# Designing a minibinder against a phospholipase/carboxylesterase/thioesterase domain

Our target was a phospholipase/carboxylesterase/thioesterase domain-containing protein from Bacteria candidate phyla.

Target sequence: MASDFPTKKGIHKMTLTLENENMMRYAIYIPKSYSPERAVPLIIALHYGGRVTPYYGKAFLEILIEPALKDLSAIIVAPDCPAGRWDNPKSESAVIQLLDNIKNHYAIDDKKVVLTGFSMGGIGTWYIAARHPELFSAAIPISATASTEDISMIKDIPLYVIHSKDDEVIPYKPVQAIVEQLKSREYPVEIIILNDITHYETYRFVGPLKKAIPWLKKIWER

Starting binder sequence: MVKLTGEDKKMFEKAKKMDNPAVKKFVKKFEELVKSGKDPEKAREVFDILEMVYTEAEYYEEILNQ

In silico complex, binder last:
Amino acid sequence: MASDFPTKKGIHKMTLTLENENMMRYAIYIPKSYSPERAVPLIIALHYGGRVTPYYGKAFLEILIEPALKDLSAIIVAPDCPAGRWDNPKSESAVIQLLDNIKNHYAIDDKKVVLTGFSMGGIGTWYIAARHPELFSAAIPISATASTEDISMIKDIPLYVIHSKDDEVIPYKPVQAIVEQLKSREYPVEIIILNDITHYETYRFVGPLKKAIPWLKKIWER
Amino acid sequence: MVKLTGEDKKMFEKAKKMDNPAVKKFVKKFEELVKSGKDPEKAREVFDILEMVYTEAEYYEEILNQ
Repeated sequence: MASDFPTKKGIHKMTLTLENENMMRYAIYIPKSYSPERAVPLIIALHYGGRVTPYYGKAFLEILIEPALKDLSAIIVAPDCPAGRWDNPKSESAVIQLLDNIKNHYAIDDKKVVLTGFSMGGIGTWYIAARHPELFSAAIPISATASTEDISMIKDIPLYVIHSKDDEVIPYKPVQAIVEQLKSREYPVEIIILNDITHYETYRFVGPLKKAIPWLKKIWER
Repeated sequence: MVKLTGEDKKMFEKAKKMDNPAVKKFVKKFEELVKSGKDPEKAREVFDILEMVYTEAEYYEEILNQ
């Protein structure tokens, strides 16, 4: 009961009963300044691939998202992927249900909802953002590519793309080409190309991701 | 002693056949560590990285085929 919807600062393990009656584990970060009387930004963080052990999203939140973005004073949620991948209707639905559940129990500024993710989660970031332009104020896909369908559908959501030239799993040149295509249509997109960071060195993305904070604040001021 | 079972073994057999530089690197590194037998904890760490890298490389290939 007391931990159903925690307001104490820090990272908490949570579960959500989905509409299909399955339980989805997620981690929630509560900023130290959180008060139910003052709406805060919300960040939804989608973890990388691999074997999804219990609270795999919490591990992702701890290694990358919280250290990078804690200065936003946002609530951050990091679910465990329910369906093996983020880029499918079942996972999409689960993310939306999580978003709705958080909005119903916490004071969230609806104009400051951000979707981000790494690799498998970055692919999911493209997929979900493309299909829900009204739900997110920004999307930050990291070390990820997008399908042709996602690129044709994406609209309204400013994008901050982070990718390393040395990513040996997902080559950067096709991702750079996607961003150039979007820029040619005057789409609001930035790309940050890193050097000397491999795909599996997730923790090394903390510094680069932290640099998105001024960009997010600028978007939210307009 | 690192012995692969079930789903880990199935994934590893697929990973050995994948033409992806990162996957090939970690397959080779894991096999070397298992063969030496000297550091099973490091072999497990390398396998965990391989599992992540393989899963994400498989995703990338599936997207290219869409």

Every structure and binding effect you will meet here was a computed prediction, and none was measured.

## 1. N20D and F26W

We began with N20D and F26W. The binder's loop residue Asn20 grazed target Glu168 and Val169, while Phe26, on helix 2, rested against target Tyr200. In the prediction, the pair seemed to diminish affinity sharply, so the start remained the parent sequence. No reliable bound structure emerged to show why.

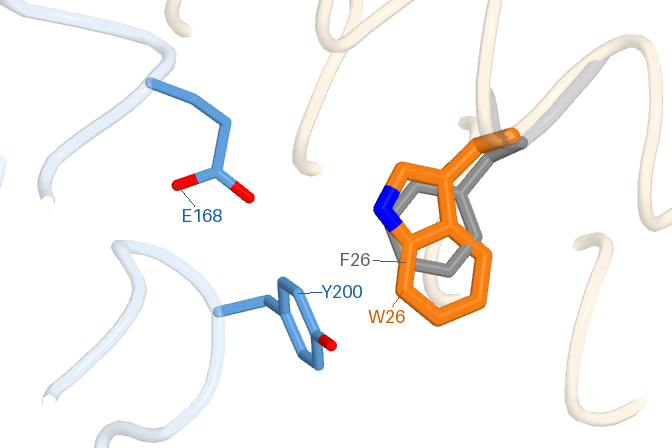
F26W laid onto the earlier pose near target Glu168 and Tyr200, with the old side chain gray, the new orange and target residues blue. Here and below, any dashes link polar atoms that lie close in one sampled model; the text follows the consensus of the predictions, so the two can differ.

## 2. V53A and Q66H

Next came V53A and Q66H. Val53, on binder helix 3, contacted target Val169, and the terminal Gln66 brushed target Arg85 and Ser147. These mutations likely made a looser binder than the parent sequence and were dropped. The pose was uncertain, though alanine may have sacrificed useful hydrophobic contact.

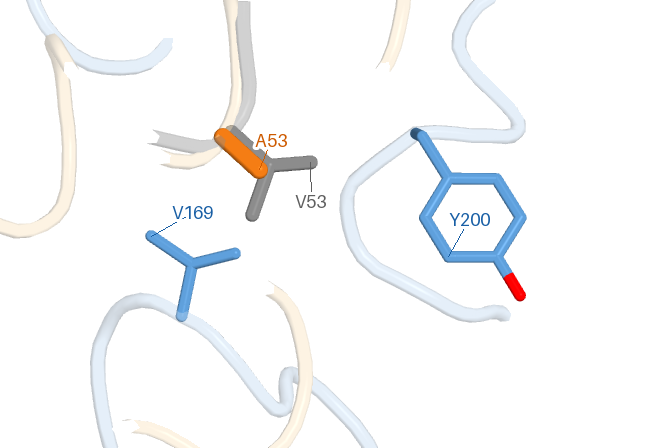
V53A beside target Val169 and Tyr200.

## 3. D8E

D8E lengthened an acid on binder helix 1 that formed a salt bridge with target Arg51. Predicted affinity stood about level with that of the parent sequence, which stayed. Glu8 kept the bridge and added packing against Arg51, suggesting that either acid could serve.

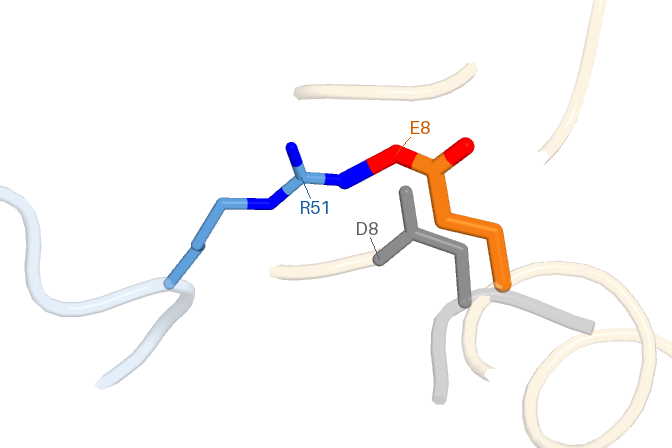
D8E beside target Arg51.

## 4. K25R and E51D

K25R changed a helix 2 lysine that skimmed target Glu168 and Tyr200, and E51D shortened a helix 3 acid lying against target Gly50 and Arg51. The computed verdict was destabilizing for binding, and neither was kept. Without a trustworthy pose, the cause remained open.

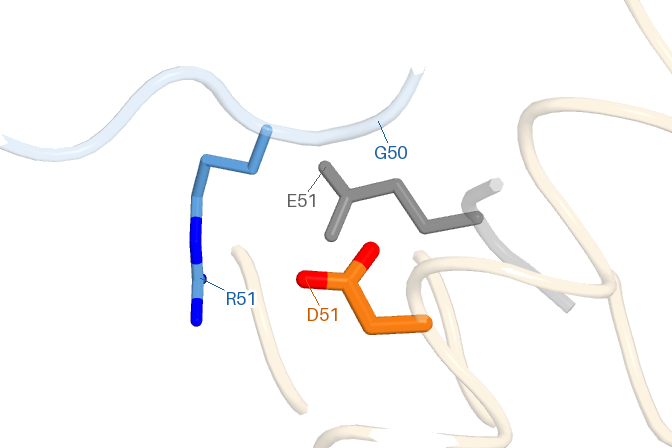
E51D beside target Gly50 and Arg51.

## 5. E51S and Y59I

E51S revisited that glutamate, together with Y59I. Binder Tyr59, further along helix 3, hydrogen-bonded to the target's Gly84 backbone and leaned on its Arg85 and Met120. The pair seemed to enhance predicted affinity greatly, and this mutant became the parent sequence.

Ser51 and Ile59 kept their predecessors' packing partners, although the Gly84 bond disappeared, as did binder Thr55's contact with target Gly50. Binder Asp8 and Phe47 now packed against target Arg51, and binder Met52 reached target Phe118. Smaller side chains perhaps let the helix settle better, but we could not credit either alone.

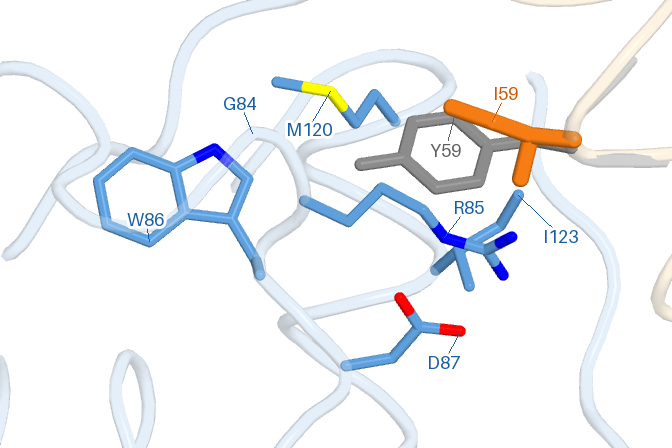
Y59I among target Gly84, Arg85, Met120 and Ile123.

## 6. F47M and E62R

F47M and E62R altered two helix 3 residues: Phe47 touched target Arg51, and Glu62 formed a salt bridge with target Arg85. The mutant was predicted to bind more loosely than the parent sequence and was discarded. Met47 found no lasting contact, while Arg62 put positive charge beside Arg85. Either could have contributed.

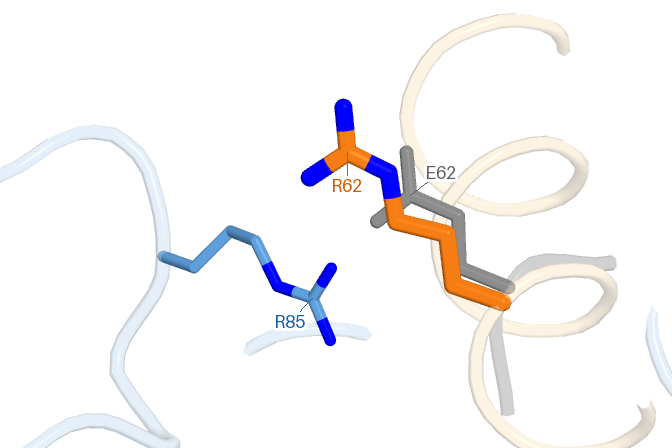
E62R beside target Arg85.

## 7. I49L and Y60A

Staying on helix 3, we came to I49L and Y60A. Ile49 met target Tyr200, and Tyr60 covered target Thr145, Ile170 and Pro171. Modelled affinity stood below that of the parent sequence, so both were dropped. Leu49 scarcely reached Tyr200, and Ala60 retained only Ile170. Other contacts shifted, but gains at binder Ile63 and Leu64 apparently could not repay the lost packing.

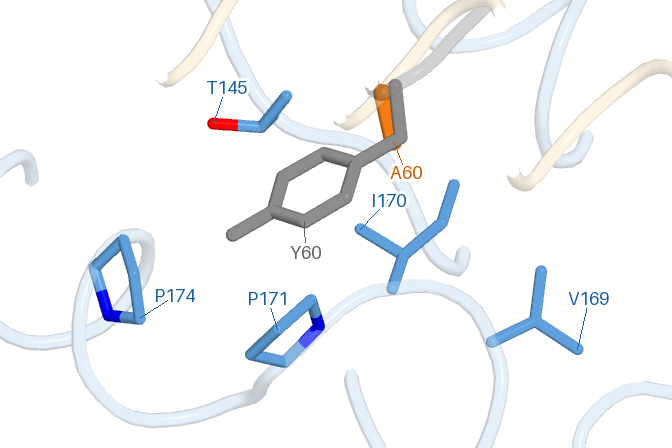
Y60A facing target Thr145, Ile170 and Pro171.

## 8. S51D and I59F

S51D replaced the serine against target Gly50 and Arg51, and I59F the isoleucine against target Arg85 and Met120. The predicted verdict was strongly destabilizing, and the parent sequence stayed. No dependable pose emerged, but notice that this restored the starting combination of an acid and an aromatic ring, which perhaps fitted poorly.

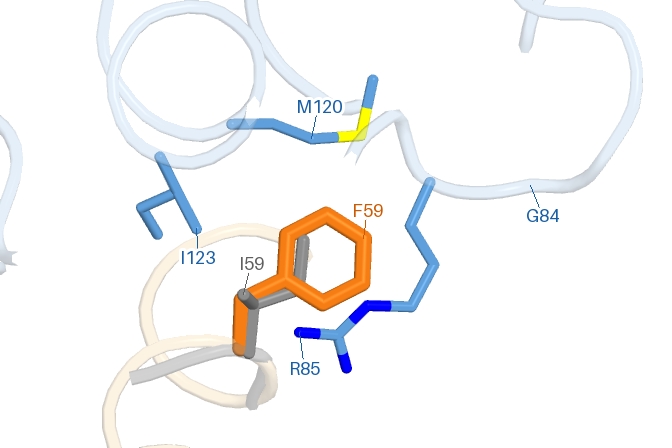
I59F among target Gly84, Arg85, Met120 and Ile123.

## 9. E56D

E56D shortened the helix 3 acid that hydrogen-bonded to the target's Gly49 backbone and Ser119. It seemed to enhance computed affinity and entered the parent sequence. Asp56 kept both bonds and added one to target His199, while binder Thr55 gained a bond to the target's Gly50 backbone. Glutamate had also reached His199 in the starting design, so the advantage may have lain in how the shorter acid seated the helix.

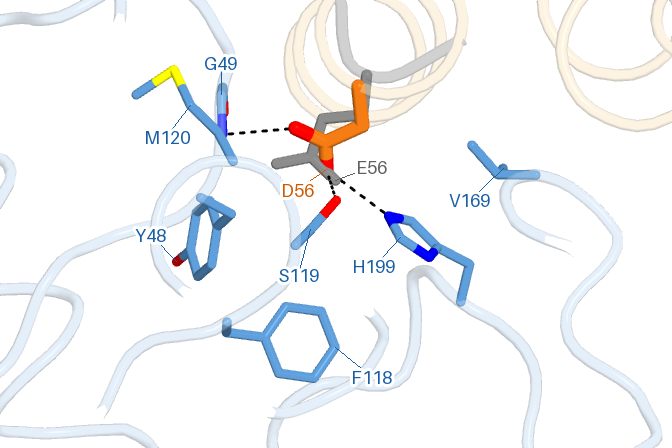
E56D among target Gly49, Ser119, Met120 and His199.

## 10. Y60E

What about Y60E, exchanging the ring over target Thr145, Ile170 and Pro171 for an acid? By prediction, it made a looser binder than the parent sequence and was set aside. Glu60 touched only Ile170. Although binder Ile59 gained contact with target Ile123, a charge probably suited the largely nonpolar patch less than a ring did.

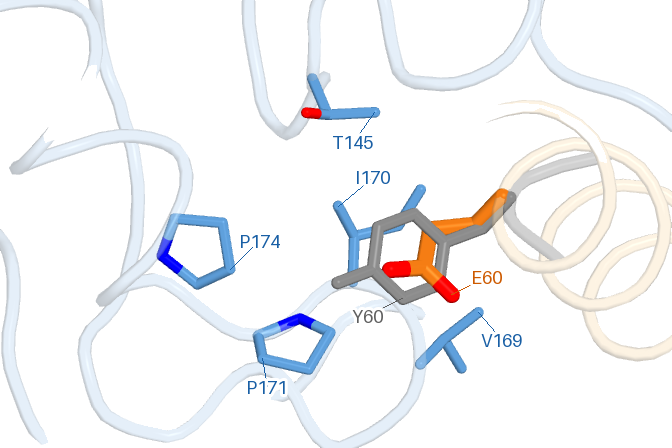
Y60E facing target Thr145, Ile170 and Pro171.

## 11. T55G and D56E

T55G removed a side chain touching target Gly49 and bonding to Gly50, while D56E lengthened the acid bonded to target Gly49, Ser119 and His199. Expected affinity stood far below that of the parent sequence, and neither was kept. Glu56 still bonded to those partners, but Gly55 lacked steady contact and binder Met52 left target Phe118. Lost packing and glycine's flexibility plausibly compounded the return to glutamate.

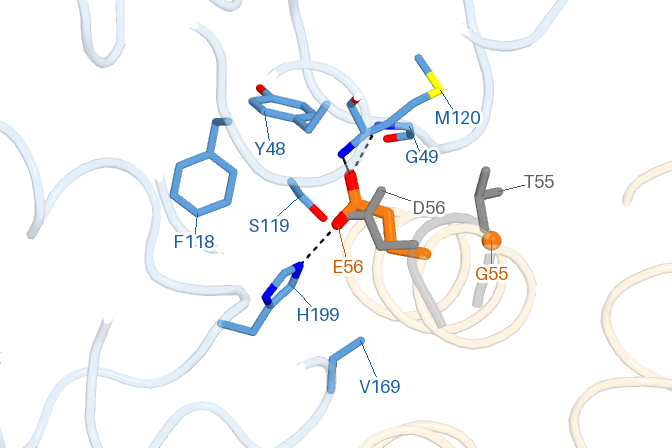
D56E and T55G near target Gly49, Phe118, Ser119 and His199.

## 12. S51Y and A57L

S51Y and A57L enlarged two helix 3 residues. Ser51 by now hydrogen-bonded to the target's Arg51 backbone, and Ala57 just reached target Val169. The modelled verdict was stabilizing for binding, giving us a new parent sequence. Tyr51 lay against target Gly50 and Arg51, and Leu57 against Val169. Added packing at either site presumably outweighed the lost bond.

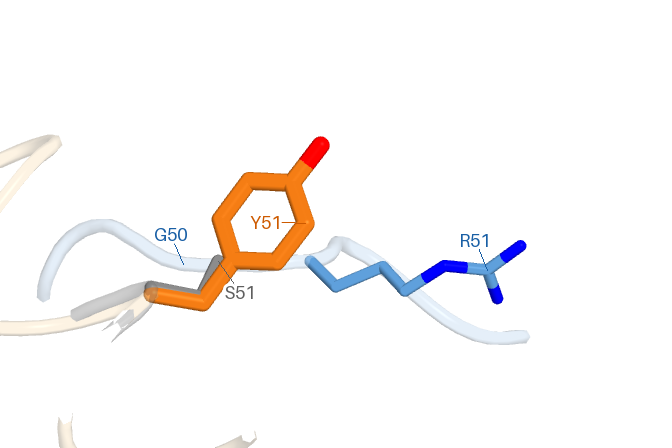
S51Y beside target Gly50 and Arg51.

## 13. E62R and I63L

E62R again reversed the charge paired with target Arg85, while I63L reshaped a residue contacting target Ile123, Thr145 and Ser147. Together they seemed to leave predicted affinity intact, and the parent sequence stayed. Leu63 kept those partners, Arg62 sat near a like charge, and binder Val53 lost target Val169. Perhaps the salt bridge mattered little, or leucine compensated.

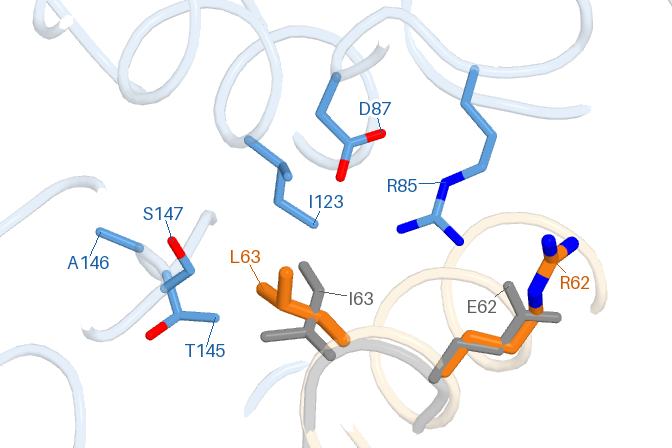
I63L and E62R near target Arg85, Ile123, Thr145 and Ser147.

## 14. Y51W and Y60F

Y51W swapped the ring against target Gly50 and Arg51, and Y60F the ring over target Thr145, Ile170 and Pro171. The mutant was modelled as neither tighter nor looser than the parent sequence and was not adopted. Both new rings kept the same partners, suggesting that surface mattered more than the hydroxyl groups.

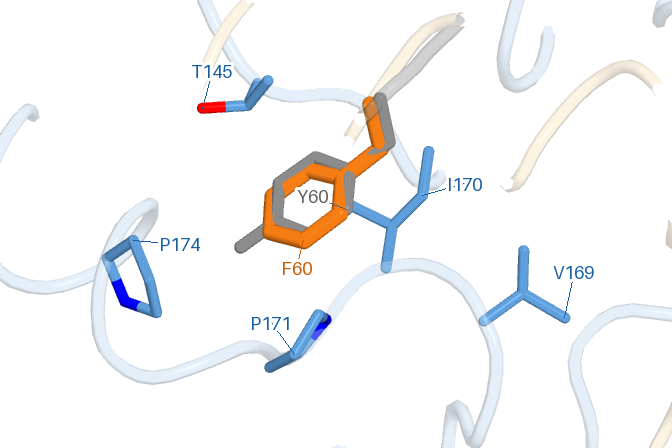
Y60F facing target Thr145, Ile170 and Pro171.

## 15. E62D

E62D shortened the binder's salt-bridge partner for target Arg85. Computed affinity stood roughly level with that of the parent sequence, so Glu62 stayed. Asp62 preserved the bridge and rested against Arg85, which apparently accommodated either length.

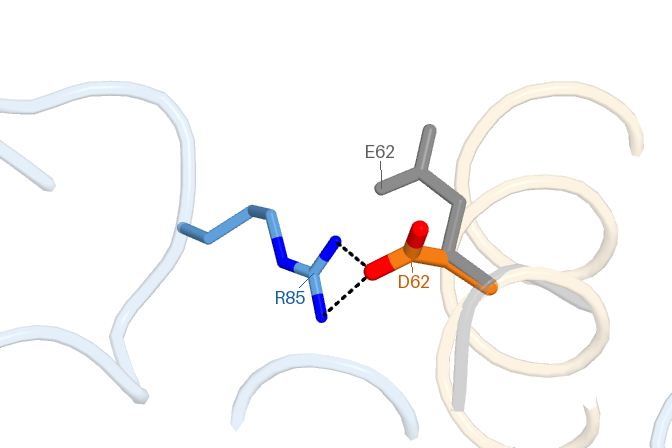
E62D beside target Arg85.

## 16. N20Q and Y60E

N20Q extended a loop residue now hydrogen-bonded to the target's Glu168 backbone, and Y60E again replaced the ring over target Thr145, Ile170 and Pro171. The predicted verdict was destabilizing, and both were dropped. Gln20 kept its bond, but Glu60 missed Pro171. Binder Val53 also lost target Tyr200, and binder Asp56 a backbone bond to target Met120. Given its earlier result alone, Y60E was the likelier cause.

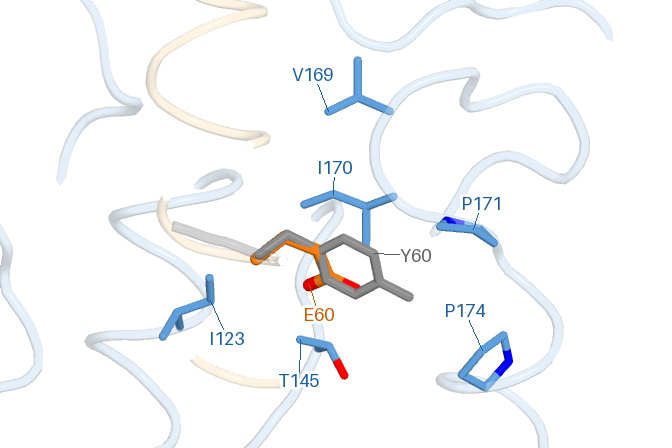
Y60E near target Ile123, Thr145, Ile170 and Pro171.

## 17. A22H

A22H enlarged a helix 2 alanine that lightly touched target Glu168 and Val169. It seemed to diminish modelled affinity and was not retained. His22 pressed against Glu168, but binder Asn20 and Lys25 lost hydrogen bonds to target Glu168 and Tyr200, respectively, and binder Met52 left target Gly49. The extra bulk may have displaced its neighbors.

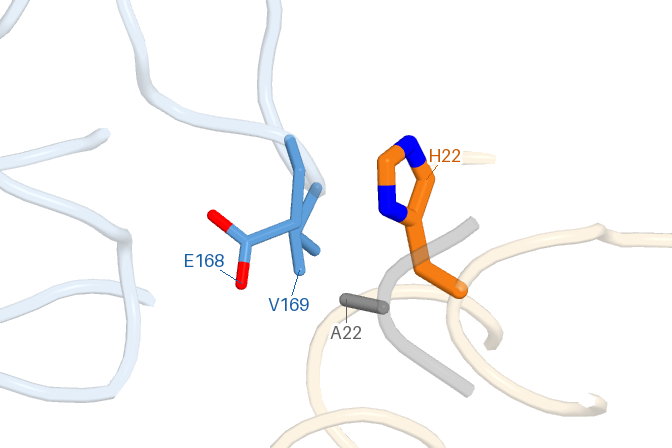
A22H beside target Glu168 and Val169.

## 18. N20V and L57Y

N20V replaced the asparagine bonded to target Glu168, and L57Y the leucine against target Val169. The predicted binder was neither tighter nor looser than the parent sequence, which stayed. Tyr57 still met Val169, Val20 had no stable contact, and binder Lys25 and Val53 lost their interactions with target Tyr200. The lost contacts were perhaps dispensable, or tyrosine offset them.

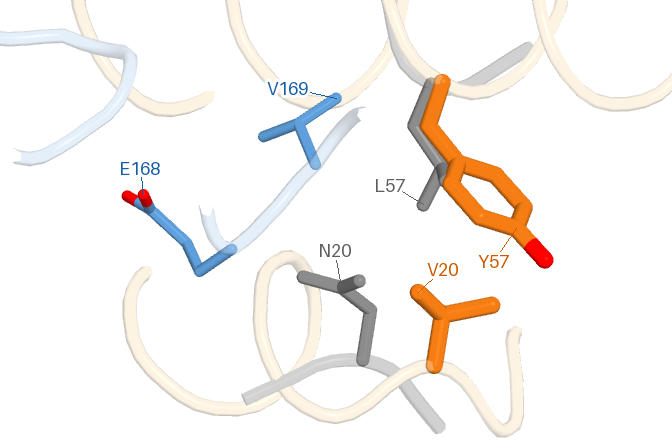
L57Y and N20V near target Glu168 and Val169.

## What the predictions favored

The best design carried E51Y, E56D, A57L and Y59I, and was predicted to bind far better than the start, with a confidently modelled interface.

Final sequence: MVKLTGEDKKMFEKAKKMDNPAVKKFVKKFEELVKSGKDPEKAREVFDILYMVYTDLEIYEEILNQ

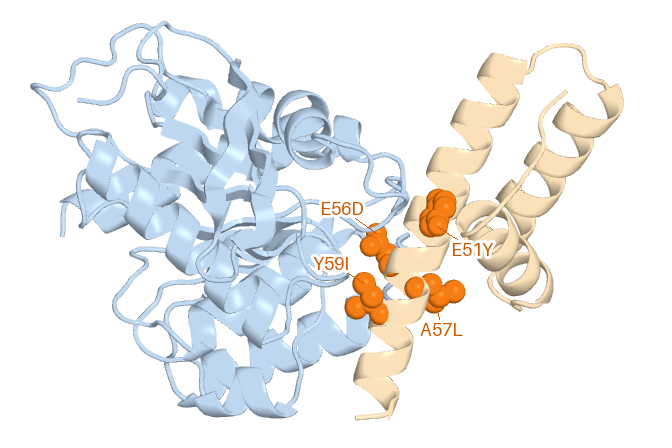
The final complex, with the target pale blue, the binder pale orange and side chains differing from the start as orange spheres.

So what did this target want? The predictions favored an interface carried by binder helix 3, with a short acid at 56 bonding to target Ser119, His199 and nearby backbone, supported by Thr55 and Met52 on the binder. They favored an aromatic ring at 60 over target Thr145, Ile170 and Pro171. Paired mutations supported a ring at 51, a bulky residue at 57 and isoleucine at 59. Either acid served at 8 and 62, opposite the target's arginines.

They disfavored glutamate at 56 or 60 and histidine at 22. With less certainty, since these came in pairs, they argued against an acid at 51, glycine at 55, alanine at 53 or 60, and disturbing binder Phe26 and Ile49 around target Tyr200.